# Designing a minibinder against a bacterial metal-sensitive transcriptional regulator

Target, a metal-sensitive transcriptional regulator: MIEDIKRRALHRARILEGQMRGLEKMIENEDYCIDILTQSLSIQKSLGSLNKLLVDNHLQTHVTEMFEAGGAARETAIAELLKVFELNNNRG

Starting binder: DLEDFAELLALADELEDAPAEEFEEIAEEFVRVARRSGPPARNFARTFIAMLADDVEYEEEDPEEARRKLAVLGRAQRELRRLRR

Predicted starting complex, target first:
Amino acid sequence: MIEDIKRRALHRARILEGQMRGLEKMIENEDYCIDILTQSLSIQKSLGSLNKLLVDNHLQTHVTEMFEAGGAARETAIAELLKVFELNNNRG
Amino acid sequence: DLEDFAELLALADELEDAPAEEFEEIAEEFVRVARRSGPPARNFARTFIAMLADDVEYEEEDPEEARRKLAVLGRAQRELRRLRR
């Protein structure tokens, strides 16, 4: 994993951890349901931001290797890239 | 308010794809909606702006454009912090 991406991803994971603890407290306290839902949807958006970094790392570290490999390995890597693209577009 | 949060999400998506000429206007609207929203939505807005600034720093290839966007986002961050006081 690229060092800068790892550092940024760890920071975003820690943000997500805090957001989840906040959601847990809101549910335990029986806060207003719309506020709980807003917190949950905020976590979803933040997770999307983390996923973007992980996709970026995959592309930067494996794309060159993928094109140099040829044959079935290249076909597998292309299928993985298409799946990554599909997952990145489905943020719901 | 759920409608305000939905608008924030839409504006966040617009900001991620915004051309340089529209970036400041969309960011200002994002802040206006966040300012009238409840605390969970304002916390989302603050977190999103910080993550977007990090993305601009790493992904914007034109240094002048990066600087302009980061200045806009820095101002947005300051405005959102003032709401919590």

All structures and binding outcomes here are computational estimates, and none has been measured.

## Along binder helix 3

When you put P40R, D54L and E59K into the starting binder, predicted affinity for the target falls. All three sit in helix 3, and together they remove two acids and add two bases. Neither version can be placed reliably on the target, so there are no contacts to explain the drop. The starting sequence remains the current lead.

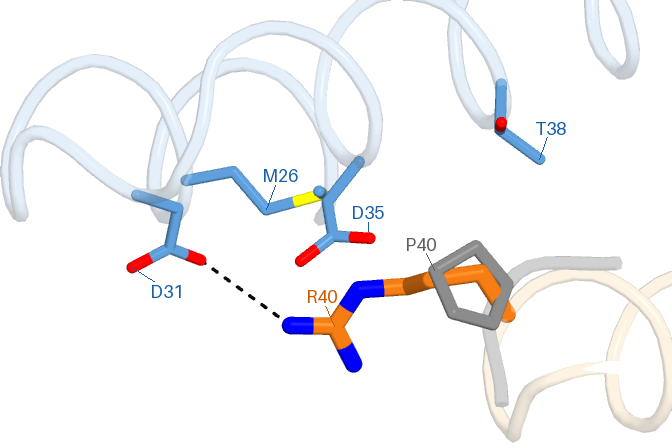
Binder mutation P40R, with the old side chain in gray, the new one in orange, and target residues M26, D31, D35 and T38 in blue. These views use one predicted model apiece and draw its polar contacts as dashes; the text follows the consensus of the predictions, so the two can differ.

If Y58K is introduced instead, binding is expected to weaken. An aromatic ring late in helix 3 gives way to a flexible, positively charged chain. With the binding arrangement still uncertain, we cannot tell whether the lost ring or the added charge matters. The binder keeps Y58.

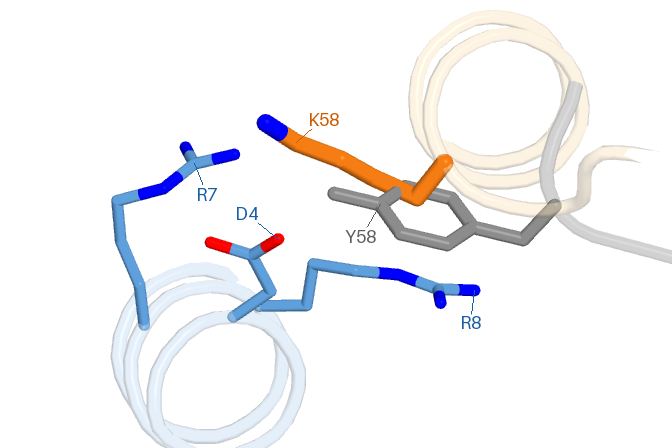
Binder mutation Y58K beside target residues D4, R7 and R8.

In the modelled complex, D54T is an affinity-reducing change. Threonine removes a negative charge from helix 3 and branches close to the backbone. Again there is no dependable geometry to interpret, and the mutation is dropped.

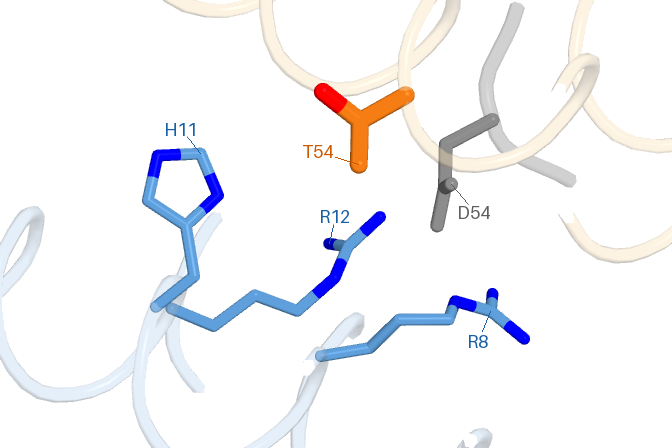
Binder mutation D54T with target residues R8, H11 and R12.

The short version for A41Y, F44Y and D54W: likely worse binding. Adding aromatic bulk to helix 3 offers more surface to bury, but it yields no well-defined complex. The three effects cannot be separated, and the current lead is unchanged.

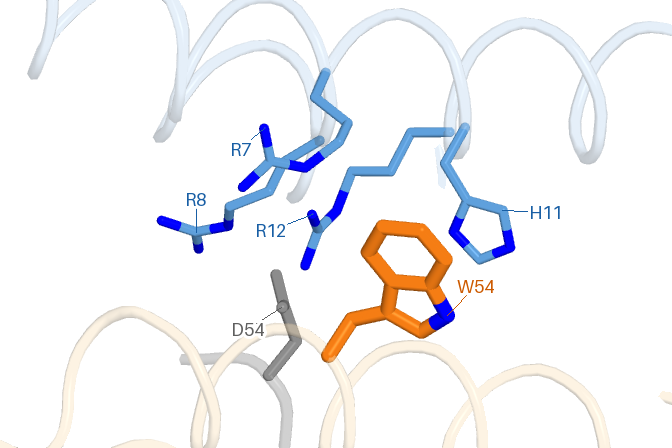
Binder mutation D54W near target residues R7, R8, H11 and R12.

The model suggests that T47D leaves affinity for the target higher than before. The binder now takes up a credible position, with D47 in helix 3 resting against target I15 and hydrogen bonding to target Q19. A carboxylate is a good acceptor for a glutamine amide, so this pairing plausibly helps locate the helix. Because the mutation comes alone, it earns the credit, and this design becomes the current lead.

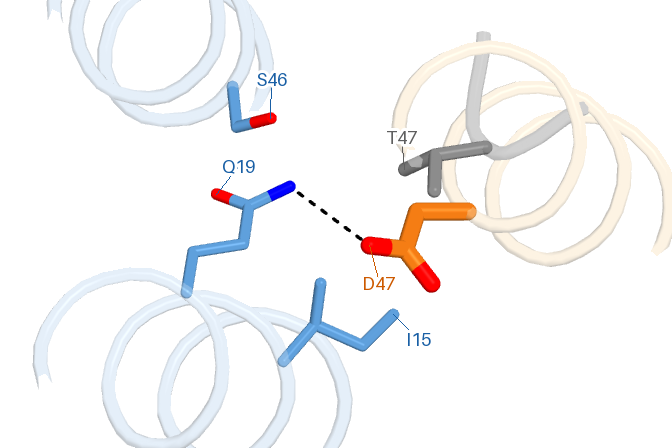
Binder mutation T47D with target residues I15, Q19 and S46.

## Binder helix 1 and the supporting helices

When you put D13Y into the current lead, computed affinity falls. Binder D13, in helix 1, forms a salt bridge with target K45, whereas the tyrosine version has no reliable placement. Tyrosine cannot supply that charge pairing, which this particular background may depend on. The mutation is not kept.

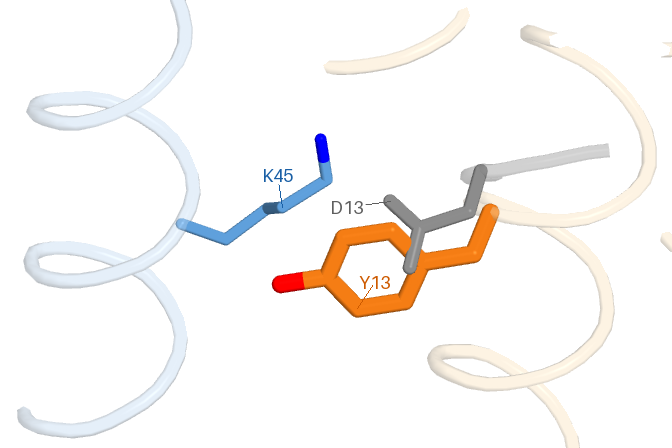
Binder mutation D13Y next to target K45.

If F23L and V72I are introduced, binding is predicted to weaken. These positions, in binder helices 2 and 4, make no consistent contact with the target before or after, so any effect is probably transmitted through the fold. Elsewhere, binder D54 trades a hydrogen bond to target H11 for salt bridges with target R8 and R12. That attractive-looking exchange does not explain the decline, and both mutations are discarded.

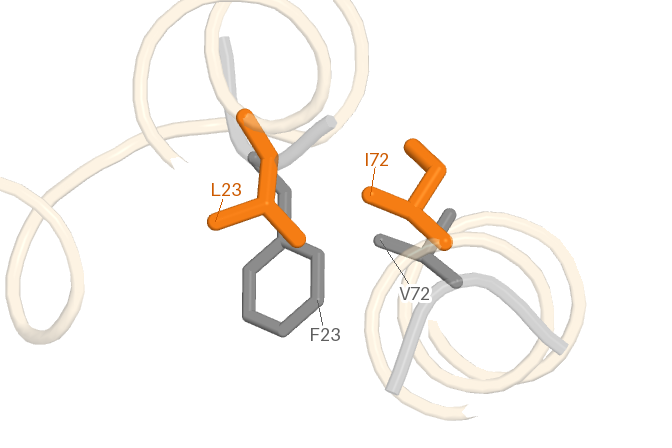
Binder mutations F23L and V72I, with no target residue close enough to draw.

For the binder in complex with the target, L9F, E16N and A41E together sharply reduce predicted affinity. In the current lead, L9 in helix 1 lies against target K45, and E16 on the same helix forms salt bridges with target K45 and K52. Binder A41, in helix 3, grazes target T38. After mutation the complex is no longer well defined. Crowding by phenylalanine, lost charge pairing or an awkwardly placed glutamate could each contribute, and none is carried forward.

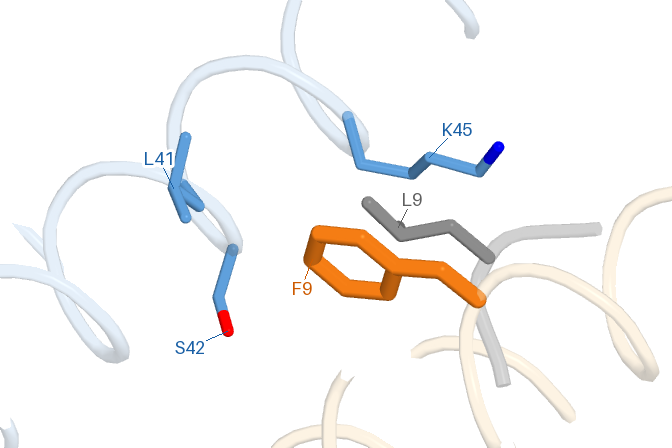
Binder mutation L9F among target residues L41, S42 and K45.

## The face shared by binder helices 1 and 3

The short version for A6Q with F48H: likely better binding. Position 6, in helix 1, has no persistent target partner as either alanine or glutamine. In helix 3, binder F48 only brushes target K45, while H48 brushes both K45 and S49 of the target. A smaller, polar ring may suit that lysine and serine, but such light contacts explain little, and neither mutation is tested alone. Both join T47D in the current lead.

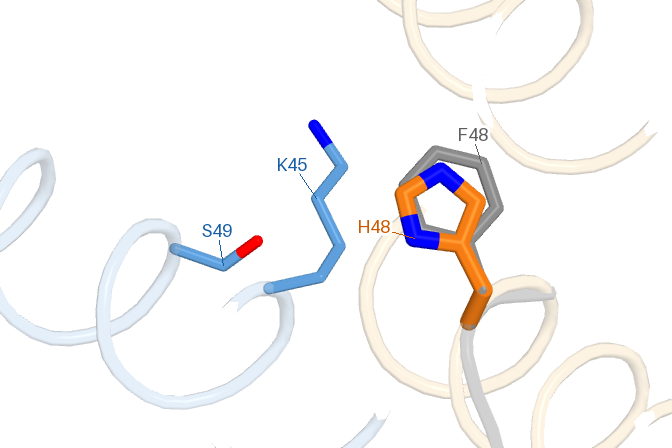
Binder mutation F48H with target residues K45 and S49.

The model suggests that E3T, D13Y, P40E and A50E together raise affinity. In the binder's opening loop, T3 meets target Y32, where E3 had no regular partner. Binder Y13 gives up the salt bridge to target K45 but lies against that lysine, whose hydrocarbon stem can accommodate a ring. In helix 3, position 40 shifts from target D35 and T38 to target G22 and M26. Binder A50 only skimmed target H11 and I15, whereas the longer E50 presses against H11 and hydrogen bonds to it.

Other contacts rearrange too. Binder F5 gains target D35 and Q39 while leaving target L41, and binder Q6 takes over from L2 against target I34. Binder F44 loses target K45. All four mutations enter the current lead, with the credit unassigned. Notice that D13Y was unfavorable alone: it may suit the new setting, or its companions may outweigh its cost.

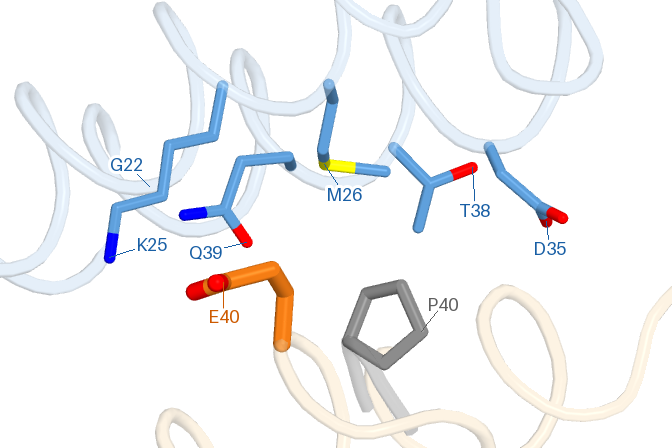
Binder mutation P40E with target residues G22, K25, M26, D35, T38 and Q39.

When you put Y13D and E40G into this binder, predicted affinity falls steeply. Binder D13 recovers its salt bridge to target K45, and binder E16 gains one to target K52, but G40 loses the contacts with target G22 and M26. The binder's N-terminal end also slips back: T3 leaves target Y32, L2 returns to target I34, and F5 exchanges target D35 and Q39 for L41.

Glycine has no side chain to pack and tends to loosen helices, which makes it a reasonable suspect, although the paired change prevents a verdict. Extra salt bridges evidently do not guarantee a better prediction. The current lead keeps Y13 and E40.

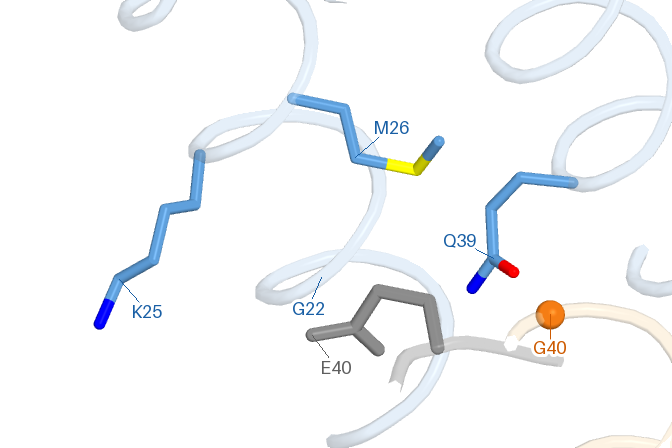
Binder mutation E40G near target residues G22, K25, M26 and Q39.

If H48M is introduced, binding is expected to weaken. Histidine's glancing contact with target K45 disappears, and methionine finds no lasting replacement. Meanwhile binder F5 moves from target Q39 and S42 to M26, binder F44 gains target T38 and Q39, and binder L9 loses target L41. Position 48 may therefore influence how both helices sit, despite touching little itself. Histidine stays.

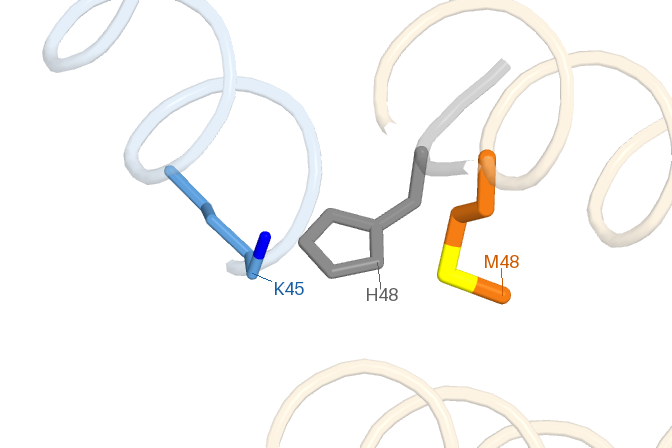
Binder mutation H48M beside target K45.

## The far end of binder helix 3

In the modelled complex, M51L with Y58V is a strongly affinity-reducing change. Binder M51 nestles among target R12, I15 and S46 and makes a backbone hydrogen bond with that arginine. Binder Y58 lies across target D4 and R8 and hydrogen bonds to target R7. The mutant has no trustworthy placement. Its shorter, branched side chains may lack the necessary reach, and valine also lacks tyrosine's hydroxyl. Both are rejected.

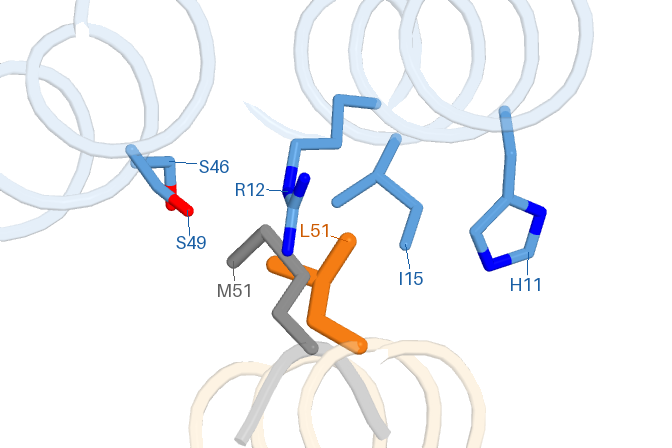
Binder mutation M51L with target residues H11, R12, I15, S46 and S49.

The short version for Q6A, M51N and D54E: likely much worse binding. In the current lead, Q6 touches target I34, M51 fills the space by target R12, I15 and S46, and D54 forms salt bridges with target R8 and R12. The new design loses its defined position. Alanine shortens the first side chain, asparagine makes the second short and polar, and glutamate moves the third's charge outward. Sharing a position with the previous design puts M51 under suspicion without isolating it. The current lead stands.

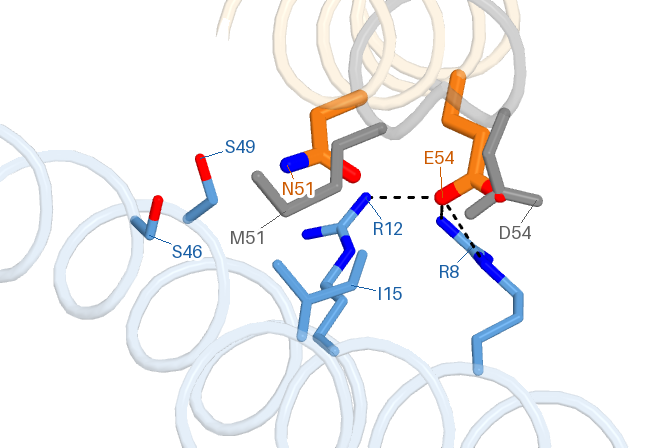
Binder mutations M51N and D54E with target residues R8, R12, I15, S46 and S49.

## Behind the binding face

The model suggests that I26V leaves affinity about where it was. This helix 2 position stays clear of the target with either residue, and trimming one methyl group appears to be tolerated. With no gain, the current lead retains I26.

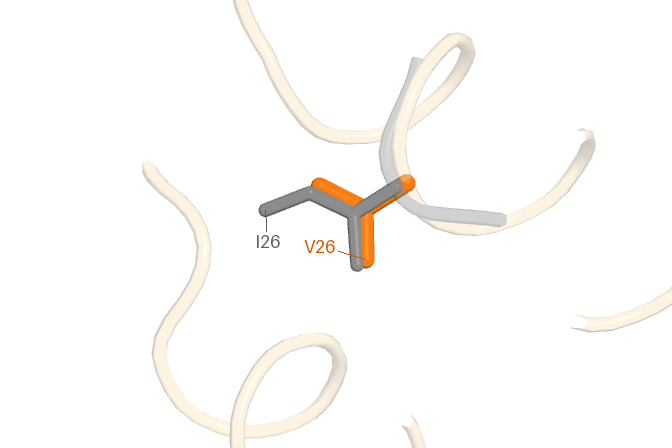
Binder mutation I26V, with no target residue near enough to show.

## Across the binding face and its flanking loop

When you put F5D, Q6N, E40T and D55E into the binder, computed affinity drops sharply. Binder F5 had spread over target D35, T38, Q39 and S42, while binder Q6 met target I34 and binder E40 met target G22 and M26. Binder D55 had formed salt bridges with target R8, R12 and K52. No convincing complex remains. Replacing a broad ring with an acid beside target D35 could cost packing and add repulsion, but the other mutations also alter side-chain reach. All are discarded.

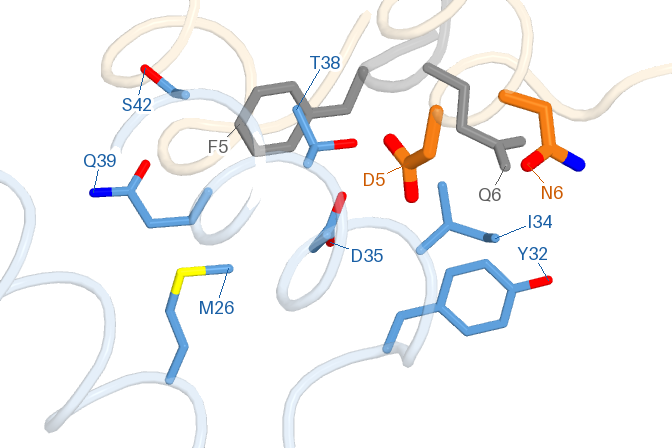
Binder mutations F5D and Q6N with target residues including I34, D35, T38, Q39 and S42.

If A12Q, E50Y and D55R are introduced, binding is predicted to weaken greatly. Beforehand, binder A12 in helix 1 sits against target K45, binder E50 hydrogen bonds to target H11, and binder D55 pairs with target R8, R12 and K52. Afterward the binder cannot be positioned with any certainty. Putting arginine among those positive charges is a plausible cause, though extra bulk at 12 or 50 could also matter. The current lead is unchanged.

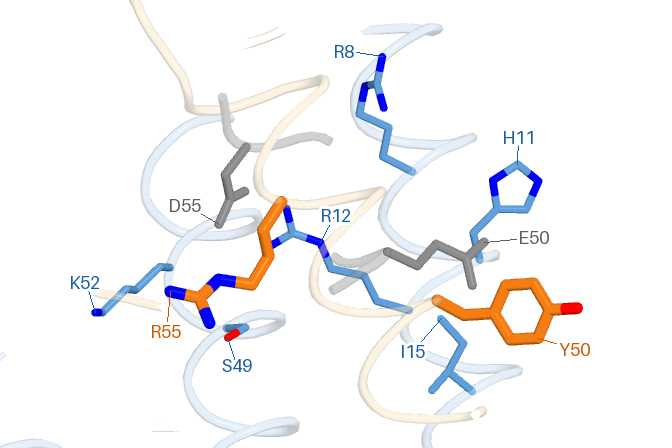
Binder mutations D55R and E50Y with target residues including R8, H11, R12 and K52.

For the binder in complex with the target, E16D, G38I and L52F make a predicted affinity-enhancing combination. In helix 1, the shorter D16 preserves the salt bridge to target K45. Binder I38, in the loop before helix 3, leans on target D35, where glycine had no stable contact, and binder F5 releases that same aspartate. Position 52 in helix 3 has no regular target partner as leucine or phenylalanine, so it may act through internal packing. The new loop contact could help, but nothing isolates it. All three mutations are kept.

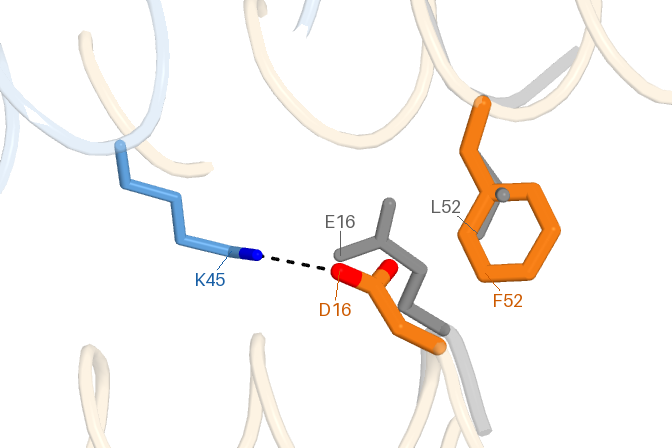
Binder mutations E16D and L52F with target K45.

## The whole interface

The best design overall carries E3T, A6Q, D13Y, E16D, G38I, P40E, T47D, F48H, A50E and L52F. It is predicted to bind far better than the start, with a confidently modelled interface.

Final binder: DLTDFQELLALAYELDDAPAEEFEEIAEEFVRVARRSIPEARNFARDHIEMFADDVEYEEEDPEEARRKLAVLGRAQRELRRLRR

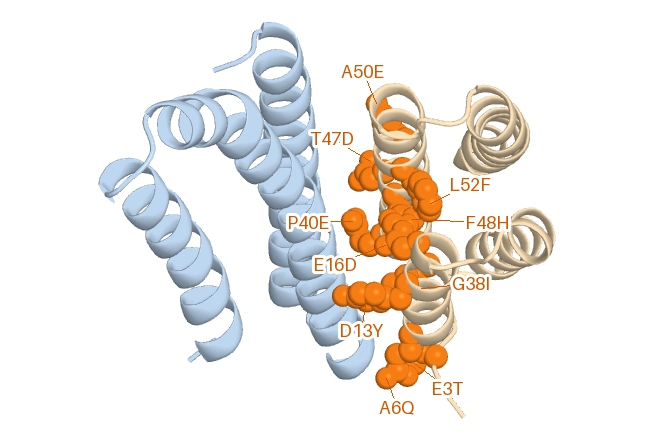
The final complex, with the target in pale blue, the binder in pale orange, and side chains that differ from the start as orange spheres.

The predictions favor an acidic helix 3 interspersed with large packing residues. Binder D47, against target I15 and Q19, is the only improvement traced to a single mutation. Binder E50 supplies a hydrogen bond to target H11, while binder D54, D55 and E59 collectively complement target R8, R12 and K52, although E59 also lies near the like-charged target D56. Among these acids, the favored design keeps a flexible methionine at 51, a tyrosine at 58 and a phenylalanine at 44, with histidine preferred to methionine at 48.

On helix 1, the predictions favor hydrophobic F5 and L9 along the target stretch from T38 to K45, with a small A12, an aromatic Y13 and an acidic D16 gathered around target K45. Binder T3, Q6, I38 and E40 extend the interface over target Y32, I34, D35 and M26. Support for these choices comes from grouped mutations, and Y13 appears in an improvement only alongside other changes.

The predictions argue against adding positive charge toward the end of helix 3, removing the acid at 54, or combining mutations that shorten or reshape binder F5, E40, M51 or Y58. They favor keeping charge pairing and close packing together, since added salt bridges alone do not ensure better predicted binding.